Client: The target is a phosphohistidine phosphatase from unclassified Zetaproteobacteria, possibly one domain of it: MRHLLLIRHAKSDWGDASLSDFDRPLNVRGECDAPMMGDRLAANGPRIDRMISSPARRARSTAEAIARSISFPAHEIDLMTELYLASPALMQDVIRSCPDNIGALALVGHNPGISALASQLCEKNLGEIPTCAIVHLCCKAASWSEATRFELVDFDHPKKQD

The starting design is a 78-residue minibinder: MVEEKLAEVEEYKRKMREIMRLTNEAARSGDPEREARLWRLVQQYYKKRVFVAPELFKLVKNDPELFEYVEEVIGDDF

Backbone model:
Amino acid sequence: MRHLLLIRHAKSDWGDASLSDFDRPLNVRGECDAPMMGDRLAANGPRIDRMISSPARRARSTAEAIARSISFPAHEIDLMTELYLASPALMQDVIRSCPDNIGALALVGHNPGISALASQLCEKNLGEIPTCAIVHLCCKAASWSEATRFELVDFDHPKKQD
Amino acid sequence: MVEEKLAEVEEYKRKMREIMRLTNEAARSGDPEREARLWRLVQQYYKKRVFVAPELFKLVKNDPELFEYVEEVIGDDF
Repeated sequence: MRHLLLIRHAKSDWGDASLSDFDRPLNVRGECDAPMMGDRLAANGPRIDRMISSPARRARSTAEAIARSISFPAHEIDLMTELYLASPALMQDVIRSCPDNIGALALVGHNPGISALASQLCEKNLGEIPTCAIVHLCCKAASWSEATRFELVDFDHPKKQD
Repeated sequence: MVEEKLAEVEEYKRKMREIMRLTNEAARSGDPEREARLWRLVQQYYKKRVFVAPELFKLVKNDPELFEYVEEVIGDDF
């Protein structure tokens, strides 16, 4: 069983107009949402074997907060420049290239690509996923290179009422 | 004007959603060249939003209620 978690970065701050898009930090809500969603992943999700994140500040900060909650070493987060505003096709290439000894892979990235990818992989229209959403997908493929269709296990986000 | 810039952002969001739908259709039909062209267009509309957003927040920085409203409009799309 292969587990794929697609994570959109938490809500970012627009208060400092001098910052580039790459350098925009999380806002106060994003700072609260990221560890909250990380704690929910720790309680209910699979053990994450590999985490890859866009290096953009908002994505990296989200990945680091989630990693802390799930006891994933922050220095093992793979910052991949290509994930900054990546297309669904590029992210699929990243997924297909994942080593086969990895059972659970998490990607931290950006809309609209993350939303499009999630819908494409599970063949359901999930719409535009909100900030800090975690889309948990699974596939019975023998290798990541053969994992083309996934089943939706859970779609969680900060505004979800339990 | 703030209203004009908000309308621009909403238009860019609508166009991005439509093009994203077309990108998904290209992916399902196995047309990677069309998918790549459509994705580049999505990126162009994203850049237009990012360019408008800092200017918009400058205009409303001293009005907390309007700042919060603008943040909702810009908000969750990227």

How does it sit?

Consultant: The structures, and every verdict on whether binding rises, falls or holds, are computed rather than measured. The binder has three helices. Its Met16, Met20, Trp39 and Val42 gather around the target's Pro112, while Ala53 and Phe57 rest against the target's Trp14. Near the binder's end, Asp76 forms salt bridges with the target's Lys11 and Lys159.

Client: What happens to affinity with glutamate 35 to valine, tyrosine 46 to valine and phenylalanine 78 to methionine in the binder?

Consultant: Predicted affinity falls. The two helix 2 positions had no stable contacts, and the terminal Phe78 bonded to the target's Arg8 through its backbone. The mutant cannot be placed reliably, so contacts offer no explanation. The start remains the running best.

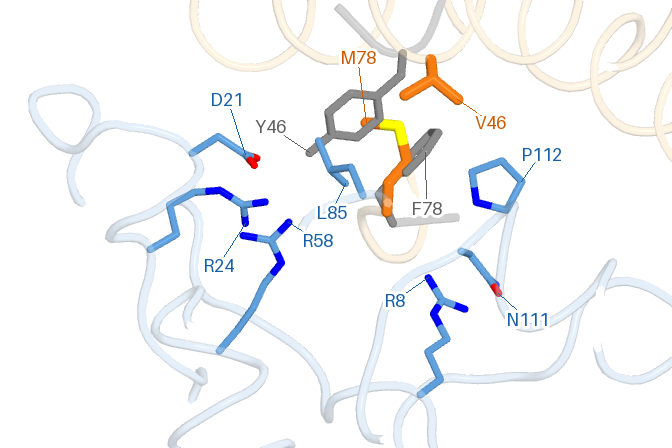
Phenylalanine 78 to methionine and tyrosine 46 to valine, with old side chains gray, new ones orange and target residues, including Arg8 and Asp21, blue. Dashes in these pictures mark polar contacts in a single prediction; a bond that most other predictions lack is treated as absent in the text.

Client: Would asparagine 24 to methionine, proline 54 to alanine and phenylalanine 78 to tyrosine be a step backward?

Consultant: No, a large predicted step forward, and this mutant becomes the running best. In helix 1, Asn24 hydrogen-bonded to the target's Gln120; Met24 instead lies against Pro88, a suitably nonpolar partner. Ala54 grazes the target's Trp14, and losing proline may steady helix 2. Tyr78 meets Trp14 too, its backbone bonding to the target's His9 and Arg58. No one change can take the credit.

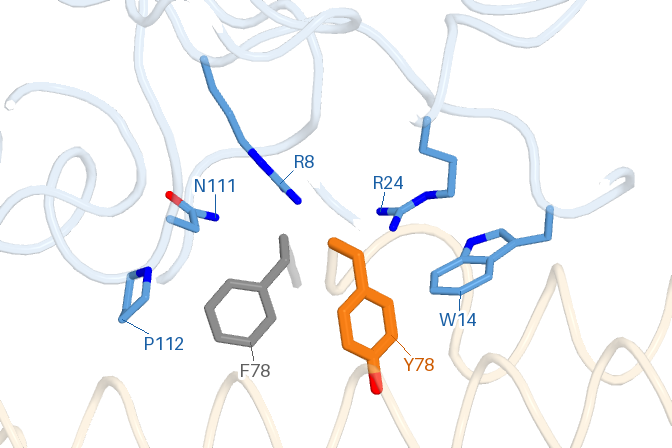
Phenylalanine 78 to tyrosine, near the target's Arg8, Trp14 and Arg24.

Client: Tell me whether tryptophan 39 to isoleucine, phenylalanine 67 to glutamate and glutamate 71 to arginine affect binding.

Consultant: They seem to: predicted binding weakens sharply. Trp39 spanned the target's Ala86 to Pro88, Pro112 and Gly113, and hydrogen-bonded to Leu85's backbone. The smaller Ile39 keeps only Ser87 and Pro112. In helix 3, Glu67 abandons the target's Trp14, and the binder shifts. Arg71's new salt bridge with the target's Asp13 apparently cannot compensate.

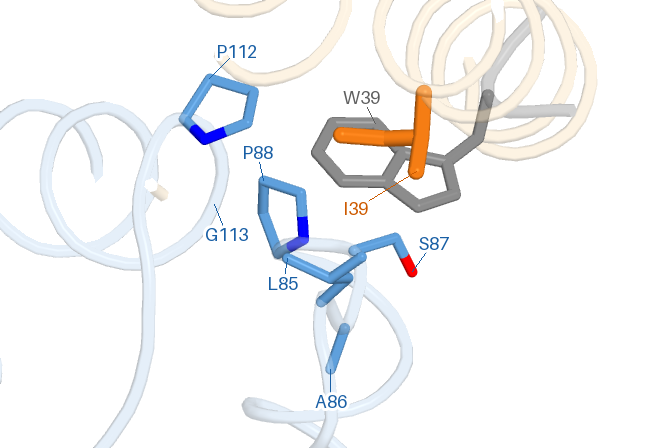
Tryptophan 39 to isoleucine, beside the target's Leu85, Pro88 and Pro112.

Client: What happens with phenylalanine 57 to leucine, aspartate 76 to asparagine and tyrosine 78 to phenylalanine?

Consultant: Predicted affinity holds steady, so the running best stays. Leu57 and Phe78 still touch the target's Trp14, and Asn76 replaces the salt bridge to its Lys11 with a hydrogen bond. Neither that charge nor the tyrosine hydroxyl looks essential.

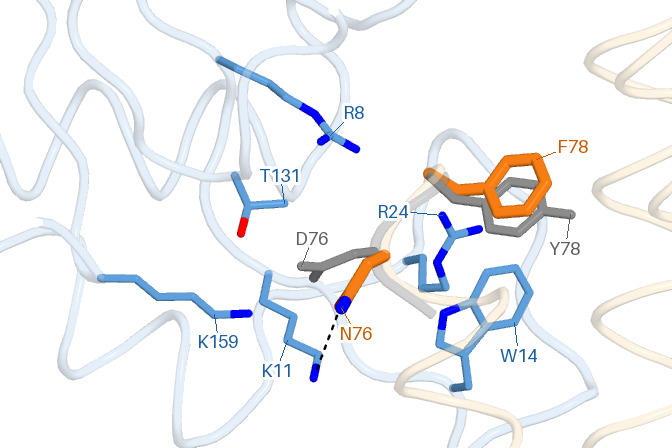
Tyrosine 78 to phenylalanine and aspartate 76 to asparagine, near the target's Lys11 and Trp14.

Client: Would methionine 20 to phenylalanine, glutamine 43 to isoleucine and glycine 75 to phenylalanine set the binder back?

Consultant: Yes, modelled binding worsens. Phe20 keeps the target's Pro112 and adds Ala116, but Ile43 loses glutamine's hydrogen bond to its Leu85 backbone. Phe75 reaches the target's Trp14 while the binder's Phe67 leaves it, so the added ring may simply displace a useful one.

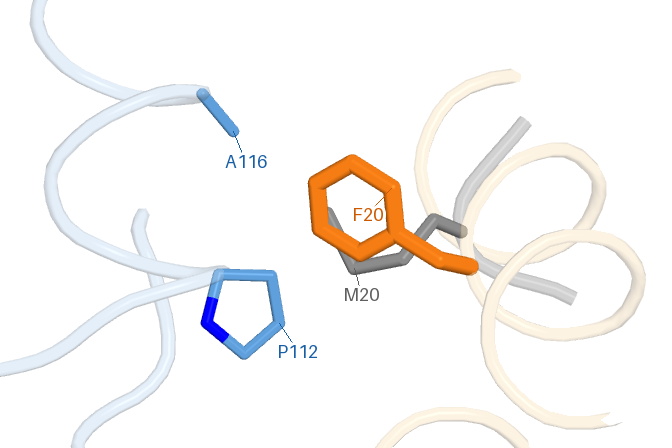
Methionine 20 to phenylalanine, by the target's Pro112 and Ala116.

Client: Do glutamate 3 to aspartate, valine 9 to histidine and glutamine 43 to valine affect binding?

Consultant: They seem to: predicted binding improves, making this the running best. Positions 3 and 9 stay clear of the target. Val43 gives up the hydrogen bond to the target's Leu85 and only brushes it. Meanwhile, the binder's Tyr46 gains a hydrogen bond to the target's Asp21, and Met24 reaches its Ala116. A smaller residue at 43 may let the helices settle, though its effect is not isolated.

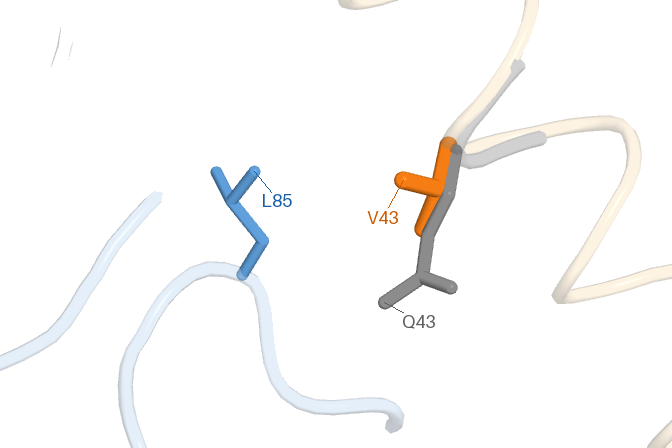
Glutamine 43 to valine, beside the target's Leu85.

Client: What becomes of affinity with isoleucine 19 to threonine, phenylalanine 67 to tryptophan and tyrosine 69 to arginine?

Consultant: It is predicted to hold steady. Positions 19 and 69 make no lasting target contact either way, and Trp67 takes over phenylalanine's place against the target's Trp14. Either ring seems to serve.

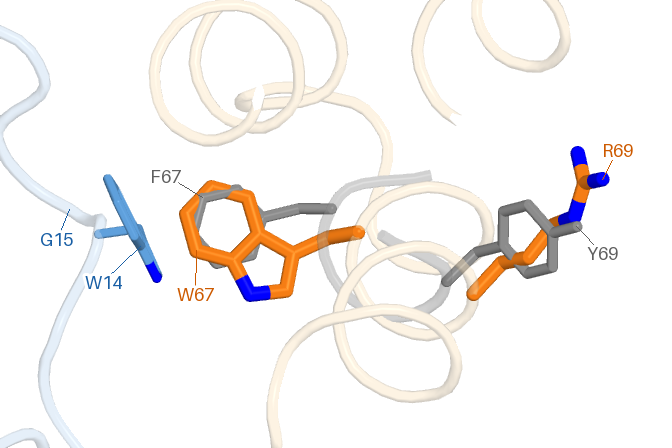
Phenylalanine 67 to tryptophan and tyrosine 69 to arginine, with the target's Trp14 and Gly15.

Client: Would tyrosine 46 to lysine, phenylalanine 57 to proline and glycine 75 to arginine be a step backward?

Consultant: Yes, a large one in the predictions. Tyr46 hydrogen-bonded to the target's Asp21 and Arg58; Lys46 loses both bonds and puts a positive charge beside that arginine. Pro57 drops its contact with the target's Trp14 and may distort helix 2. Arg75 reaches Trp14, apparently to little avail.

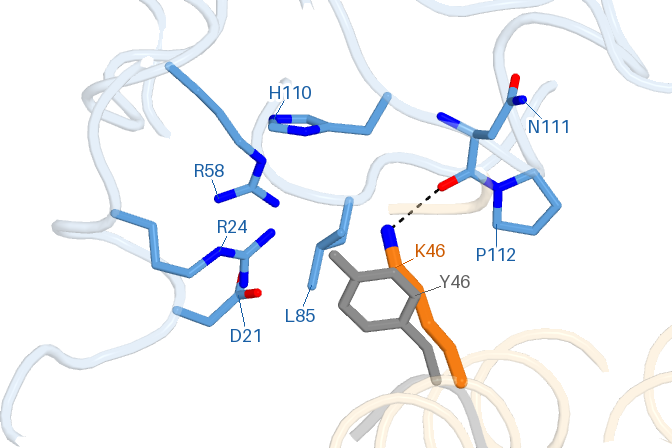
Tyrosine 46 to lysine, among the target's Asp21, Arg58 and Leu85.

Client: Tell me whether tyrosine 46 to methionine, glutamate 71 to arginine and aspartate 76 to serine matter.

Consultant: They seem to: computed binding weakens. Met46 touches the target's Leu85 and Pro112 but has no hydroxyl for Asp21 and Arg58. Ser76 forfeits the salt bridges to the target's lysines, and Arg71 loses glutamate's faint contacts. Together, these polar losses plausibly explain the drop.

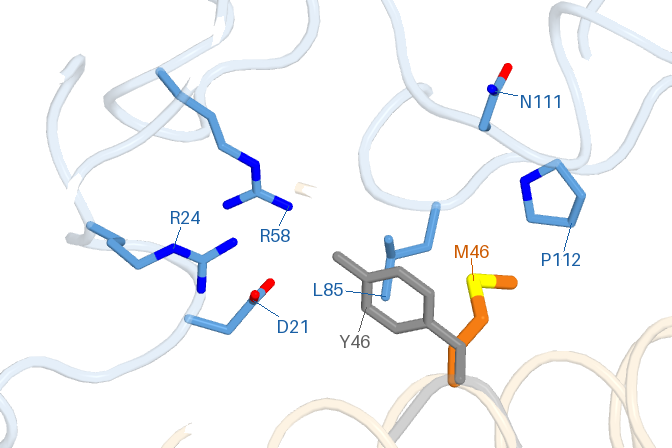
Tyrosine 46 to methionine, near the target's Asp21, Arg58, Leu85 and Pro112.

Client: What happens with phenylalanine 57 to tyrosine, glutamate 71 to aspartate and tyrosine 78 to leucine?

Consultant: Predicted affinity stays about level. Tyr57 and Leu78 both keep the target's Trp14, and Asp71 gains a salt bridge with its Lys11. The backbone at 78 switches from the target's Ser12 to His9 and Arg58, so the binder's end appears able to dock in different ways.

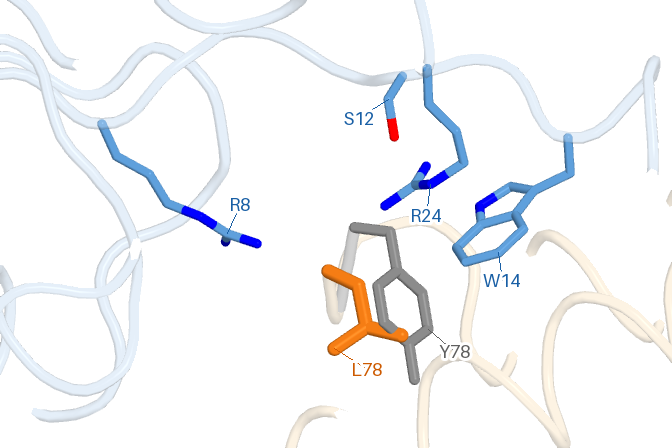
Tyrosine 78 to leucine, near the target's Ser12, Trp14 and Arg24.

Client: Would glutamate 35 to arginine, alanine 54 to leucine and aspartate 76 to proline lose ground?

Consultant: Yes, predicted binding worsens. Arg35 presses closer to the target's Ala89, and Leu54 to its Trp14 and Ala17. But Pro76 cannot form aspartate's salt bridges, and the binder's Met24 lifts off the target's Pro88, Ala116 and Gln120. Those losses probably outweigh the gains.

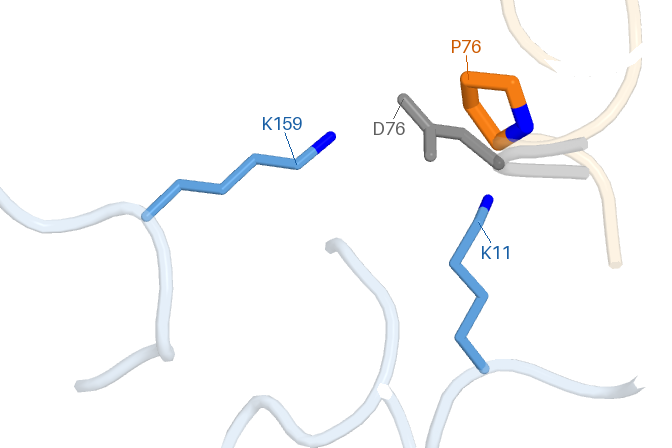
Aspartate 76 to proline, with the target's Lys11 and Lys159.

Client: Is binding affected by glutamate 35 to methionine, valine 43 to aspartate and alanine 53 to lysine?

Consultant: It seems so: modelled binding weakens greatly. Met35 merely skims the target's Gln120, Asp43 leaves Leu85, and Lys53 still meets Trp14. The binder shifts, breaking its Trp39 hydrogen bond to Leu85. Charges beside these nonpolar target residues may be the trouble.

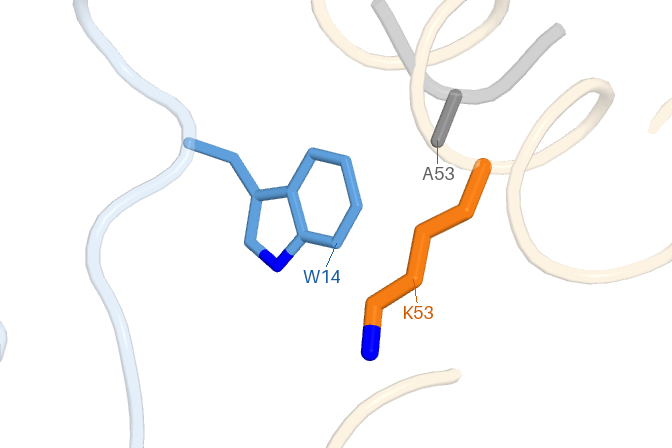
Alanine 53 to lysine, against the target's Trp14.

Client: What happens to affinity with lysine 13 to asparagine, valine 50 to tyrosine and alanine 53 to valine?

Consultant: It is expected to fall. Asn13 loses a faint contact with the target's Glu128, and Val53 stays on Trp14. Tyr50 reaches further than valine, bonding to the target's Leu19 and Asp21 backbone, but the binder's Tyr46 loses its own Asp21 bond and Met16 leaves the target's Pro112. Extra bulk may unseat existing contacts.

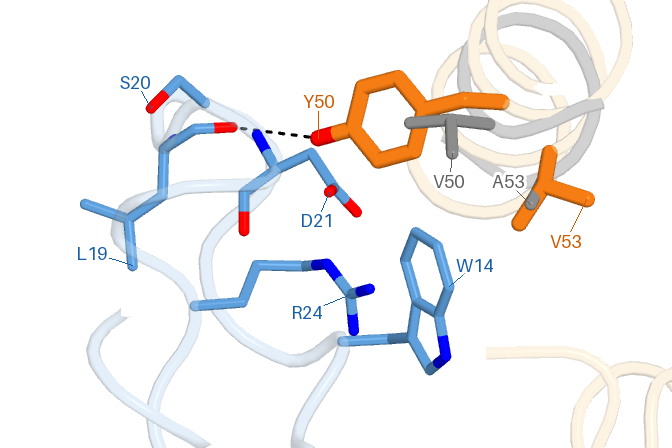
Valine 50 to tyrosine and alanine 53 to valine, near the target's Trp14, Leu19 and Asp21.

Client: Would methionine 16 to phenylalanine, valine 50 to serine and tyrosine 78 to isoleucine be a step backward?

Consultant: Yes, predicted binding worsens markedly. Phe16 keeps the target's Pro112 and adds Glu128, but Ser50 leaves Asp21, and Ile78 retains Trp14 without the backbone bonds to Ser12. The binder's Trp39 also loses its hydrogen bond, suggesting disruption across the interface.

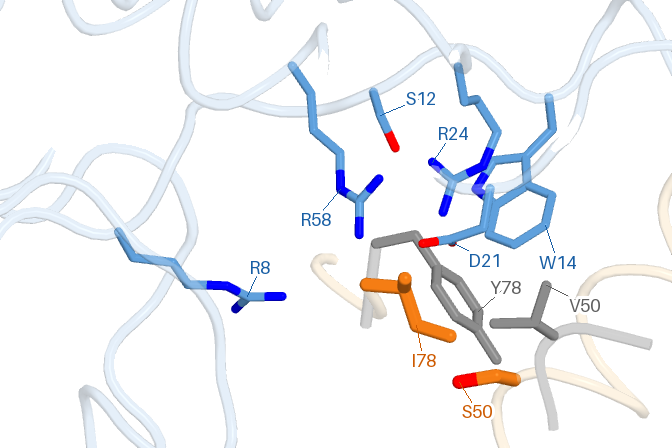
Tyrosine 78 to isoleucine and valine 50 to serine, near the target's Ser12, Trp14 and Asp21.

Client: Tell me whether tryptophan 39 to methionine, aspartate 76 to glutamate and tyrosine 78 to serine affect binding.

Consultant: They seem to: computed binding drops steeply. Glu76 trades the lysine salt bridges for hydrogen bonds to the target's Thr131, and Ser78 still touches its Trp14. Of tryptophan's broad footprint, Met39 retains only the target's Ser87. With the isoleucine result, that suggests position 39 needs the large ring.

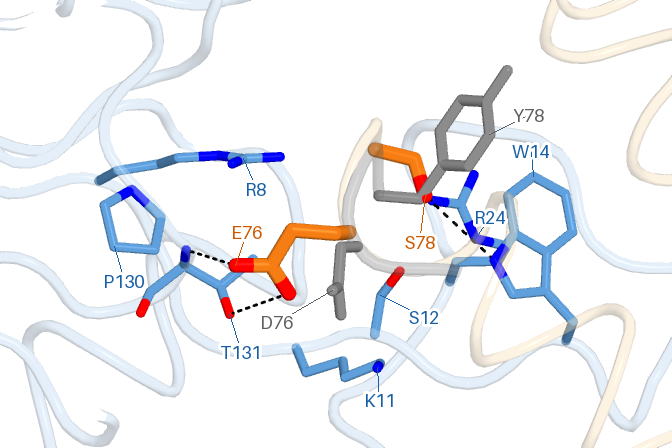
Tyrosine 78 to serine and aspartate 76 to glutamate, near the target's Lys11, Trp14 and Thr131.

Client: What happens with arginine 17 to glutamine, phenylalanine 67 to tryptophan and glutamate 71 to aspartate?

Consultant: Predicted affinity holds steady. Gln17 loses the salt bridge to the target's Glu128, but the binder's Lys13 takes it over, which may cushion the loss. Trp67 stays on the target's Trp14, and Asp71 pairs with its Lys11.

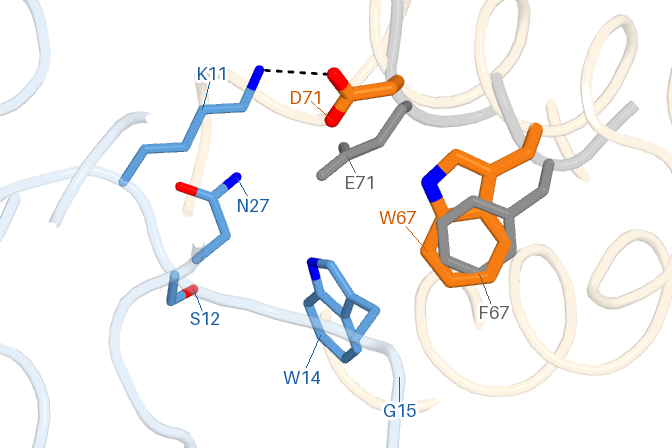
Glutamate 71 to aspartate and phenylalanine 67 to tryptophan, near the target's Lys11 and Trp14.

Client: Would arginine 17 to methionine, again with phenylalanine 67 to tryptophan and glutamate 71 to aspartate, be a setback?

Consultant: No, the prediction is more like standing still. Met17 rests against the target's Glu128, the binder's Lys13 again supplies the salt bridge, and the helix 3 changes behave as before. Glutamine and methionine look interchangeable at 17.

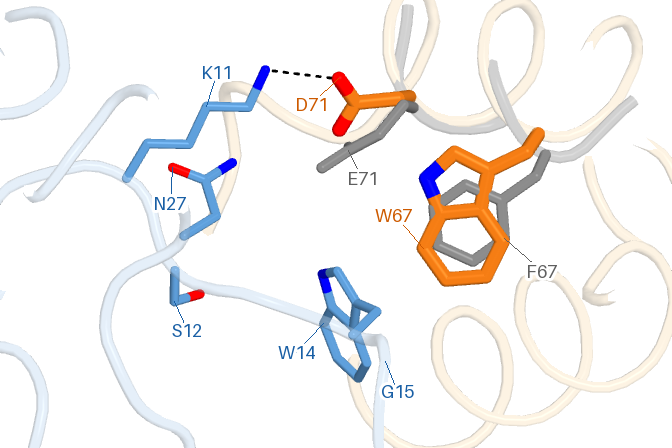
Glutamate 71 to aspartate and phenylalanine 67 to tryptophan, with the target's Lys11, Trp14 and Asn27.

Client: Do glutamate 35 to tryptophan, alanine 54 to asparagine and glutamate 71 to glutamine alter binding?

Consultant: They seem to: predicted binding weakens severely. Gln71 keeps glutamate's light contacts, and Asn54 moves onto the target's Trp14. Trp35 lands on the target's Pro88 while the binder's Met24 loses Pro88, Ala116 and Gln120, so the new ring may be crowding it out.

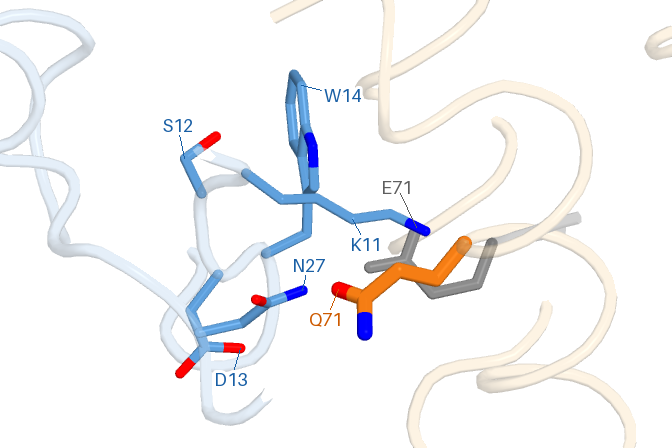
Glutamate 71 to glutamine, near the target's Lys11, Trp14 and Asn27.

Client: What happens to affinity with valine 42 to tryptophan, alanine 53 to isoleucine and aspartate 77 to glutamine?

Consultant: Predicted affinity falls a long way, although Gln77 removes a like-charge pairing with the target's Glu128. Trp42 and Ile53 keep their target partners, Pro112 and Trp14, but the binder's Met16 and Phe67 lose those same partners. Crowding is a likely cause.

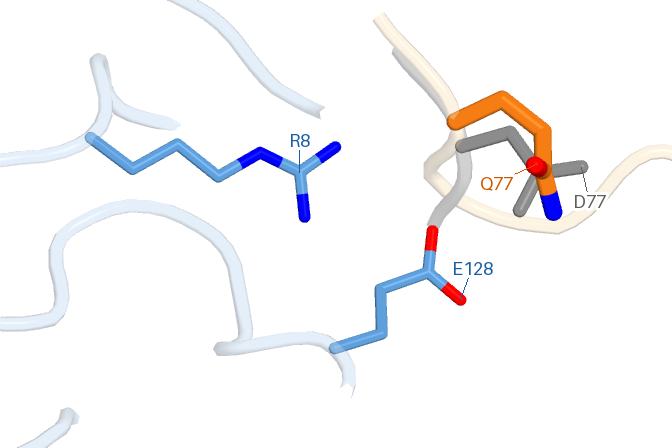
Aspartate 77 to glutamine, with the target's Arg8 and Glu128.

Client: Which design is best overall?

Consultant: The mutant carrying Asp3, His9, Met24, Val43, Ala54 and Tyr78. It is predicted to bind far better than the start, with a confidently modelled interface: MVDEKLAEHEEYKRKMREIMRLTMEAARSGDPEREARLWRLVVQYYKKRVFVAAELFKLVKNDPELFEYVEEVIGDDY

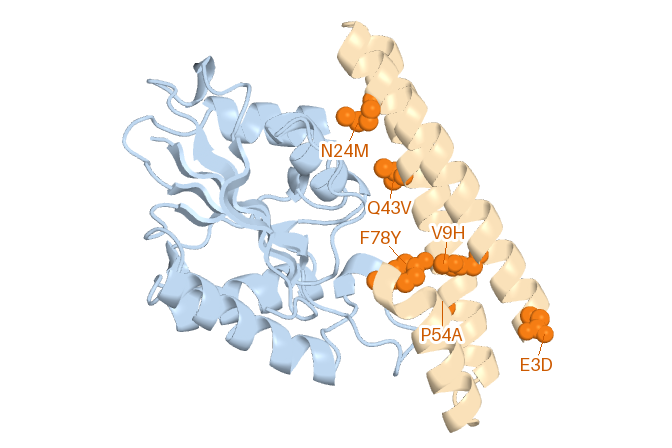
The final complex, target pale blue and binder pale orange, with side chains that differ from the start as orange spheres.

Client: So what does this target want from a binder?

Consultant: The predictions favor snug cover of two nonpolar patches, though the changes came in groups, so individual preferences are inferences. Around the target's Pro88 and Pro112, they favor the binder's Trp39, for its breadth and hydrogen bond, supported by methionines at 16, 20 and 24 and valines at 42 and 43. Around the target's Trp14, they favor alanines at binder positions 53 and 54, an aromatic at 67, and an aromatic or leucine at 57 and 78.

For polar contacts, they favor the binder's Tyr46 facing the target's Asp21 and Arg58, and aspartate or asparagine at 76 facing its Lys11. They disfavor shrinking Trp39, putting charges at 43, 46, 53 or 67, and adding bulk at 35, 42, 50 or 75, where a new contact tends to cost an established one.